A nanobody against a Tsukamurella C40 family peptidase

The surface this nanobody covers is made of the end of a helix, the loop that follows it, and a neighbouring stretch of strands and loops. It offers exposed backbone, small hydrophobic patches built around prolines, and several positively charged side chains. The target is a C40 family peptidase from Tsukamurella, possibly a single domain of the full protein.

Target sequence: MQAALSRTGLPYSYGSAGPNSFDCSGLVYWSMKQAGMSVPRDSYGQLGGGRPVPVADLQPGDVVIYNGGSHAALYIGSGKVVHSVNYGTPVKVSPLNEMSVYAVRRY

Starting nanobody: DVQLQESGGGLVQAGGSLRLSCAASGSILSFHSMGWWRQAPGKEREFVARIDRGGRTNLADSVKGRFTISIDSAENTLALQMNRLKPEDTAVYYCFAVANEAYWGQGTQVTVSS

Folding the sequences together gives this model.
């Protein structure tokens, strides 16, 4: 999760996985790789990997999936995620429930 | 909450310079990062520059070599030095900060005439 926070303020770019631009799953992929973990590259793969975690049991480093699988973020604790959302929006910290959580995966 | 206030925008001839400033209500050394984005009429906001807590900077390819981002910790301000301005740099420039959430300033207009 520290790796993802080091990328705040950087732009979204479709298909990008760092180090200086990211799509949503690309930020998760790059950040996990910095921690020595391998996750699938796209958000639907990220939804299908790891193990399911109830929202009540969220811990920093968990992958939060939104929009039925099309958006991915990293939980950083204190009810917050870090993610790269879309063009025109920097990599940012947001409240967990700004969007409806679809699933949580722990790798 | 973090409040951000931009200043220094204005009208300038092509080839000229402007320096934008952004004052923050909290200590900028506690933020994860700060930076500048811009939005031209009818276009999406686009990345210009950012600086992180450790002082590392990133600039958009379109402004590299012309713009410089810096922090003045004594004044608690973020600055963007814009040199060799072009008409395509015309936009509203927004300061942003990432702390516990993302925060944006109100924007300052920069107009570059040919």
């Amino acid at each position: 999760m520290q790796a993802a926070l080091s990328r705040t303020g950087l732009p979204y770019s479709y298909g990008s996985a760092g180090p200086n631009s990211f799509d949503c799953s690309g930020l998760v992929y790059w950040s996990m790789k910095q921690a020595g973990m391998s996750v699938p590259r796209d958000s639907y793969g990220q939804l299908g990997g790891g193990r399911p975690v109830p929202v009540a049991d969220l811990q920093p480093g968990d992958v939060v999936i939104y929009n039925g699988g099309s958006h991915a973020a990293l939980y950083i604790g204190s009810g917050k995620v870090v993610h790269s959302v879309n063009y025109g929006t920097p990599v940012k910290v947001s409240p967990l429930n700004e969007m409806s959580v679809y699933a949580v995966r722990r790798y | 909450d973090v409040q951000l206030q931009e200043s220094g925008g204005g009208l300038v001839q092509a080839g000229g310079s402007l320096r934008l400033s952004c004052a923050a209500s909290g200590s900028i050394l506690s933020f994860h990062s700060m930076g500048w984005w811009r939005q031209a009429p009818g276009k999406e906001r686009e990345f210009v520059a950012r600086i992180d807590r450790g002082g590392r900077t990133n600039l958009a390819d379109s402004v590299k070599g012309r713009f410089t981002i810096s922090i003045d910790s004594a004044e608690n301000t973020l600055a963007l030095q814009m040199n060799r301005l072009k008409p395509e740099d015309t936009a509203v420039y927004y300061c942003f900060a990432v702390a516990n959430e993302a925060y944006w300033g109100q924007g300052t207009q920069v107009t570059v005439s040919s």

Residues are numbered sequentially along each chain, not by an antibody scheme. All structures and binding changes described here come from computation, with nothing measured at the bench.

In the starting model, the binder's CDR1 and CDR2 meet the target's L5 to L10, while CDR3 reaches across to target K80, K92 and V93. The framework takes part too: binder W37, F47 and W104 cover a patch around target P11 and P90, and binder R45 hydrogen-bonds to the backbone of target G88. Each round makes one or more swaps in the current lead, the best design so far, and is judged against it.

1. N100A, in CDR3, has a negative predicted effect. Binder N100 hydrogen-bonds through its backbone to target K80, and with alanine there the complex cannot be modelled reliably. Alanine has the same backbone groups, so the contact alone does not explain the result. The asparagine may help shape the loop. The starting design remains the current lead.

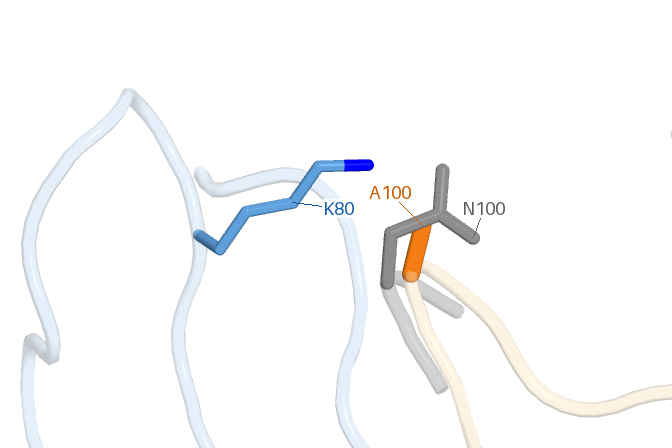
N100A beside target K80, with the old side chain in gray, the new one in orange and target residues in blue. Dashes in these pictures mark polar contacts in a single prediction; the discussion ignores those that don't recur across predictions.

2. For S33T, in CDR1, the predicted effect is strongly negative. Binder S33 hydrogen-bonds to both the side chain and the backbone of target T8, whereas the variant has no dependable placement on the target. Threonine keeps the hydroxyl but adds a methyl group, which may crowd the site or turn the hydroxyl away from its partners. Serine stays.

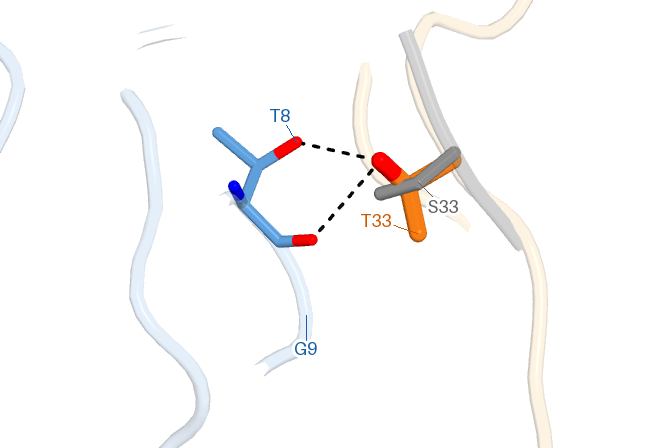
S33T with target T8 and G9.

3. R50L/F96H changes CDR2 and CDR3 together, with a large negative predicted effect. Binder R50 hydrogen-bonds to the backbone of target S6 and leans on L10, although it also sits near the like-charged R7. Binder F96 rests on target G9 and P90. The variant's position is too uncertain to read new contacts from, and this round cannot apportion the loss between the swaps. Neither is kept.

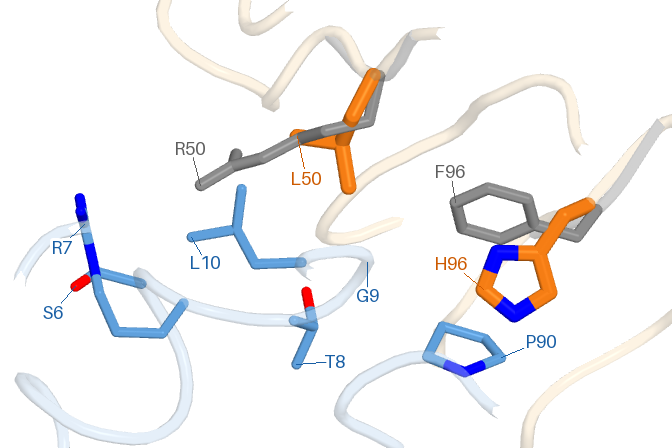
R50L/F96H, laid onto the earlier design's pose, with target S6 to L10 and P90.

4. With H32Y, in CDR1, the predicted effect is neutral. Histidine lies against target L5, and the larger tyrosine keeps that contact while reaching T8 and V93. There appears to be room for the ring, but touching more of the target does not automatically improve a design. The current lead keeps H32.

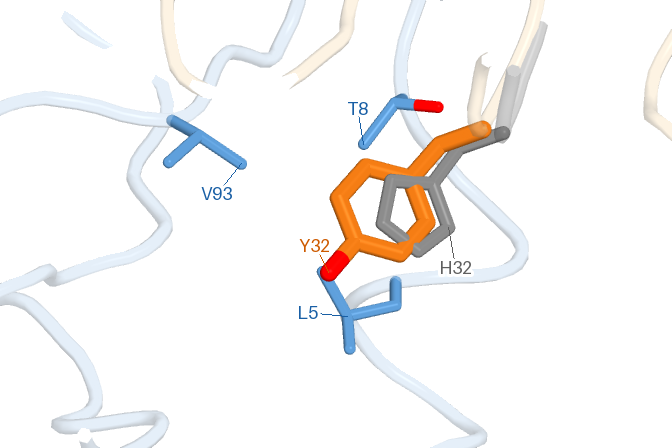
H32Y with target L5, T8 and V93.

5. The predicted effect of R56E, in CDR2, is positive. Binder R56 places a positive charge close to target R7, and glutamate in its place forms a salt bridge with that arginine. Turning a repulsion into an attraction is the likely source of the gain. This variant becomes the current lead.

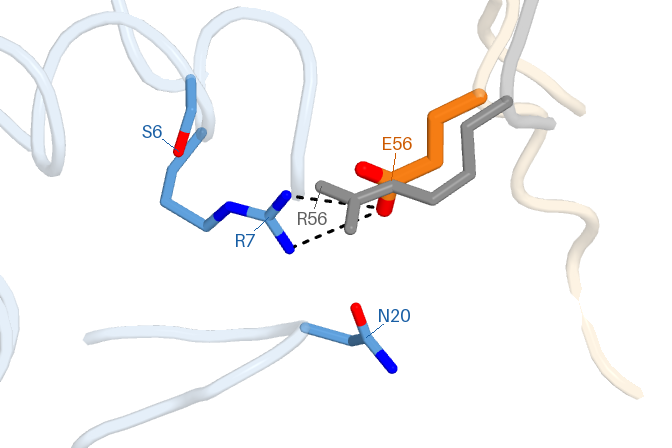
R56E with target S6, R7 and N20.

6. D52W/E101Q comes out strongly negative in the prediction. Binder D52, in CDR2, only grazes target S6, while E101, in CDR3, forms a salt bridge with target K80 and rests against P95. No trustworthy complex emerges for the variant. Tryptophan may be too bulky beside the helix, and glutamine lacks the charge for a salt bridge, but either or both could be responsible. The pair is dropped.

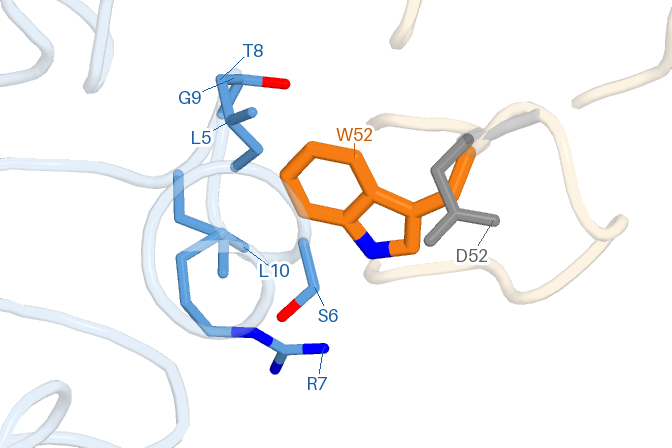
D52W, laid onto the earlier design's pose, with target L5 to L10.

7. F96W/N100D, both in CDR3, gives a negative predicted effect. Tryptophan still touches target G9 but loses the contact phenylalanine had with P90. Aspartate preserves the backbone hydrogen bond to target K80, without forming a salt bridge. Elsewhere, binder F47 gains contact with target L10, and binder R50 with R7 and T8. The larger ring may shift how the nanobody sits, though its effect cannot be separated from that of N100D. The current lead stands.

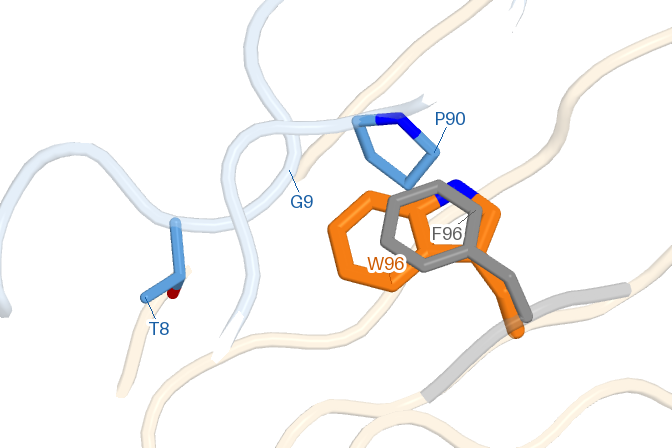
F96W with target T8, G9 and P90.

8. A99L, in CDR3, is predicted to have a negative effect. Alanine and leucine alike only brush target V93, so the added bulk finds nothing to fill. Meanwhile binder E101 loses its contact with target P95, which may reflect a small adjustment of the loop. Alanine is retained.

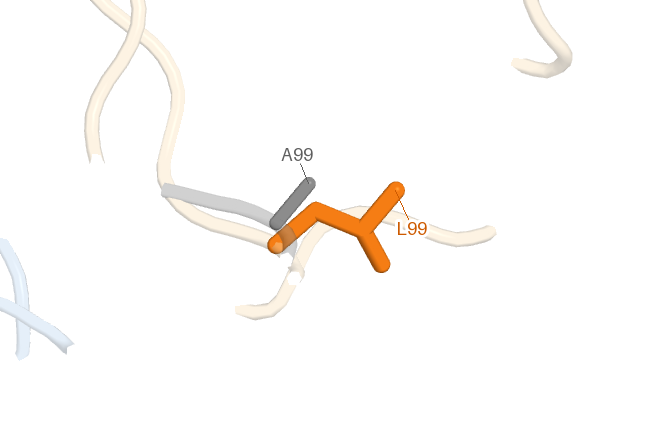
A99L, with no target residue close enough to be drawn.

9. For E56Y, the predicted effect is negative. The salt bridge from binder E56 to target R7 disappears, and tyrosine makes no lasting contact in its place. An aromatic ring can stack against arginine in principle, but this position seems to call for a negative charge. E56 stays.

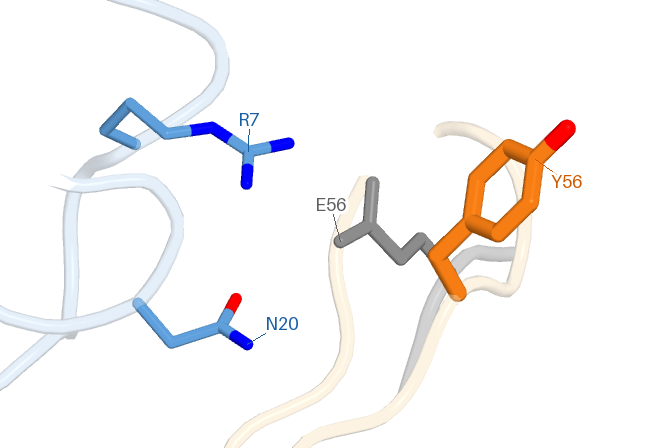
E56Y with target R7 and N20.

10. S33T/E56K produces a large negative predicted effect. It alters the serine that bonds to and nestles against target T8, and replaces the glutamate paired with target R7 with a positive charge. The resulting complex is too uncertain to interpret. S33T alone caused a large drop in round 2, so the lysine's share is unknown, although repulsion from R7 would be expected. Both swaps are discarded.

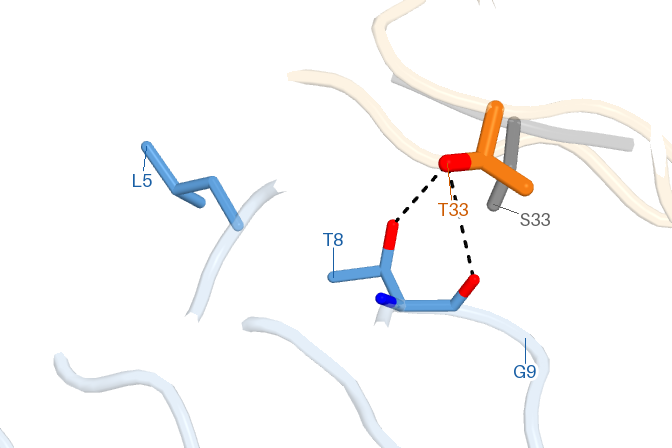
S33T with target L5, T8 and G9.

11. A102L, in CDR3, has a positive predicted effect. Alanine touches target K92, and leucine extends the contact to P90, while binder F96 loses its own contact with that proline. Lysine is charged at its tip, but its hydrocarbon stem and the proline ring plausibly make a good hydrophobic seat for leucine. The current lead now carries R56E/A102L.

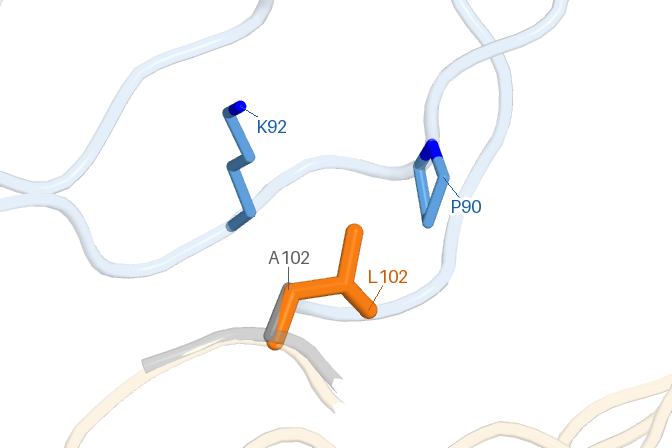
A102L with target P90 and K92.

12. The predicted effect of V98L/L102F is strongly negative. Binder V98 sits against target T8 and V93, and L102 against P90 and K92. With both CDR3 side chains enlarged, the model no longer settles on a credible arrangement. Overfilling is a reasonable guess, but it cannot be pinned on either position. Neither swap goes forward.

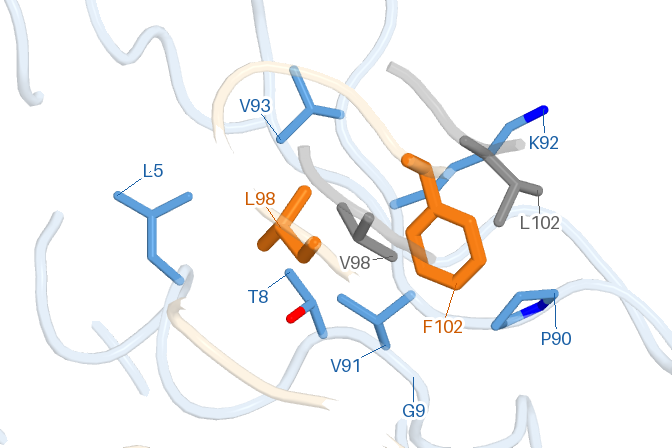
V98L/L102F with target L5, T8, G9 and P90 to V93.

13. R50L, now on its own, has a negative predicted effect. In the current lead, binder R50 hydrogen-bonds to the backbone of target S6 and T8 and lies along L10. Leucine touches G9 and L10 and removes the like charge near R7, and binder W37 gains a hydrogen bond to the G9 backbone. The arginine's own hydrogen bonds are gone, however, and they appear to be worth more than all of this. R50 remains.

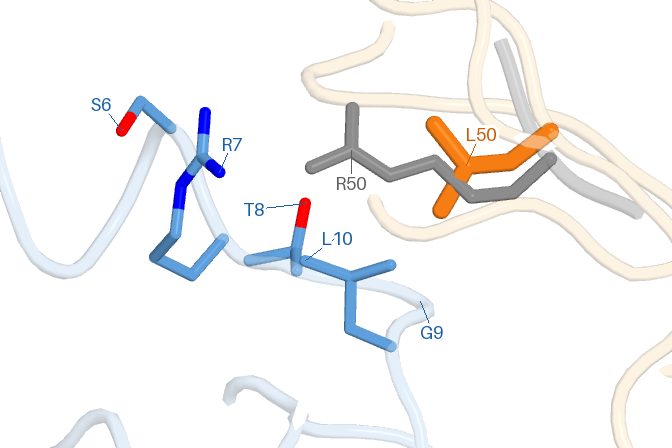
R50L with target S6 to L10.

14. With L102Y, the predicted effect is large and negative. Leucine fits against target P90 and K92, while the tyrosine variant cannot be placed with any certainty. Since leucine improved on alanine, the site seems to welcome some bulk, but perhaps not a long, rigid ring with a polar tip. Leucine is kept.

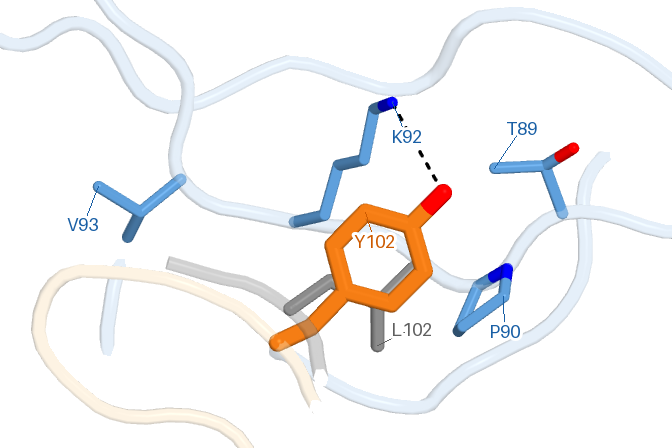
L102Y with target T89, P90, K92 and V93.

15. A99L returns, this time alongside L102, and its predicted effect is essentially nil. As before, either side chain only skims target V93. Binder W37 gains a hydrogen bond to the backbone of target G9, while binder H32 loses touch with T8 and E101 with P95. Taken with round 8, this suggests leucine has little to offer at this position. The current lead is unchanged.

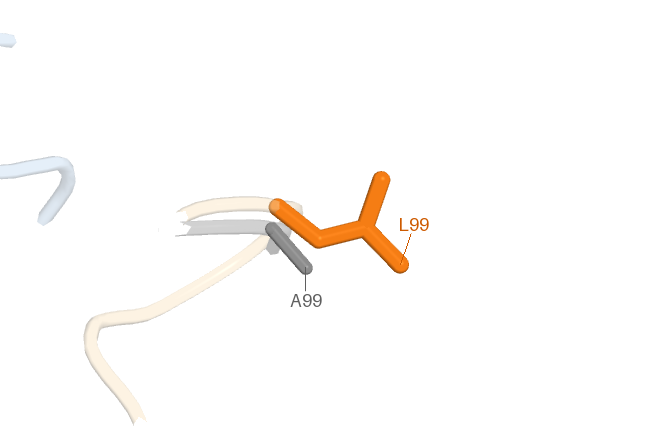
A99L, with no target residue near enough to appear.

16. N100D/L102V is strongly negative in its predicted effect. Valine still meets target P90 and K92, but aspartate loses the backbone hydrogen bond to K80 and only grazes K80 and V93. Binder V98 also loses contact with V93, and E101 loses both its K80 salt bridge and its contact with P95. Much of CDR3 seems to have loosened. N100D kept its hydrogen bond in round 7, so it cannot simply be assigned the blame. Both swaps are set aside.

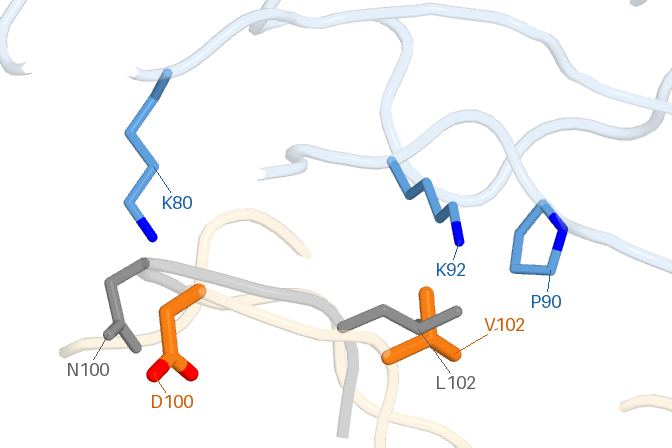
N100D/L102V with target K80, P90 and K92.

17. For D52S/F96H, the predicted effect is positive. Binder D52 only just reaches target S6, and serine makes no persistent contact. Binder F96 touches only G9 in the current lead, whereas histidine touches G9 and P90. Binder R50 also gains contact with target G9, and V98 with K92. The smaller side chains may let the surfaces settle together, but the credit belongs to the pair. F96H was also part of the large loss in round 3, which shows how much a swap's company can matter. This variant becomes the current lead.

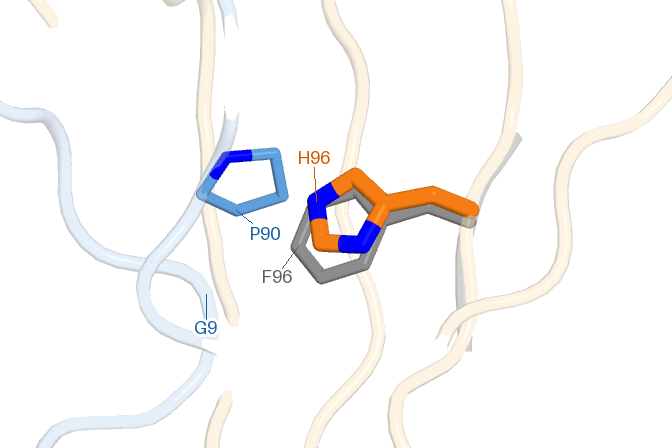
F96H with target G9 and P90.

18. L102Y, repeated on this background, again has a strongly negative predicted effect. Leucine's contacts with target P90 and K92 give way to a complex that cannot be modelled reliably. Seeing this with either phenylalanine or histidine at binder position 96 supports the inference that tyrosine itself fits poorly. L102 stays.

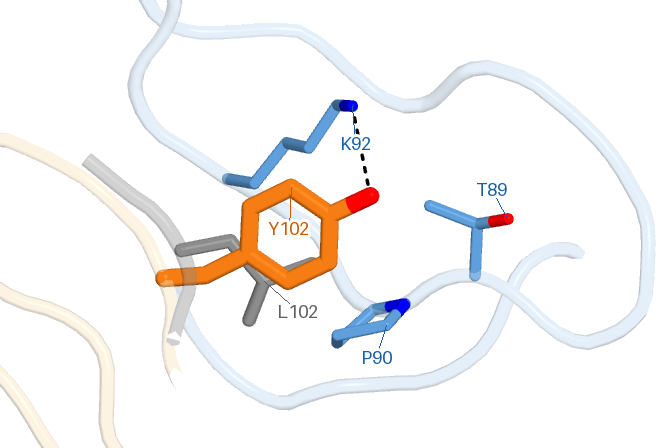
L102Y with target T89, P90 and K92.

The best design overall is the one from round 17, carrying D52S/R56E/F96H/A102L. Its predicted binding is far better than that of the start, and its interface is modelled with confidence.

Final nanobody: DVQLQESGGGLVQAGGSLRLSCAASGSILSFHSMGWWRQAPGKEREFVARISRGGETNLADSVKGRFTISIDSAENTLALQMNRLKPEDTAVYYCHAVANELYWGQGTQVTVSS

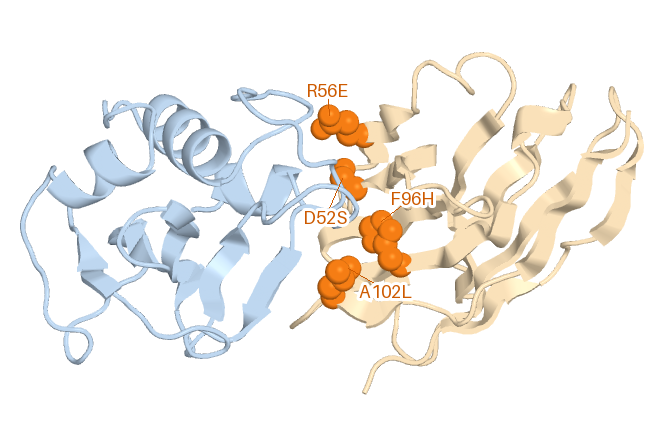
The whole final complex, with the target in pale blue, the binder in pale orange and the side chains that differ from the start as orange spheres.

Along the target's helix end and adjoining loop, the predictions favor precise polar contacts: a small serine at binder position 33 for target T8, arginine at 50 for the backbone of S6 and T8, and glutamate at 56 opposite R7. On the CDR3 side they favor a medium-sized aliphatic side chain, leucine, at 102 against target P90 and K92, with N100 retained beside K80. Binder V98 and E101 are worth preserving for their modelled contacts with V93 and K80, though neither was changed alone, and S52 and H96 are supported only as a pair. Binder W37, R45, F47, N58 and W104 complete the modelled interface but were never varied.

The predictions argue against threonine at 33, leucine at 50, a positive or aromatic side chain at 56, alanine at 100 and tyrosine at 102. Extra bulk at 32 or 99 brings no predicted gain. In these models, the target is best served by complementary charge, intact backbone hydrogen bonds and hydrophobic side chains no larger than the space available.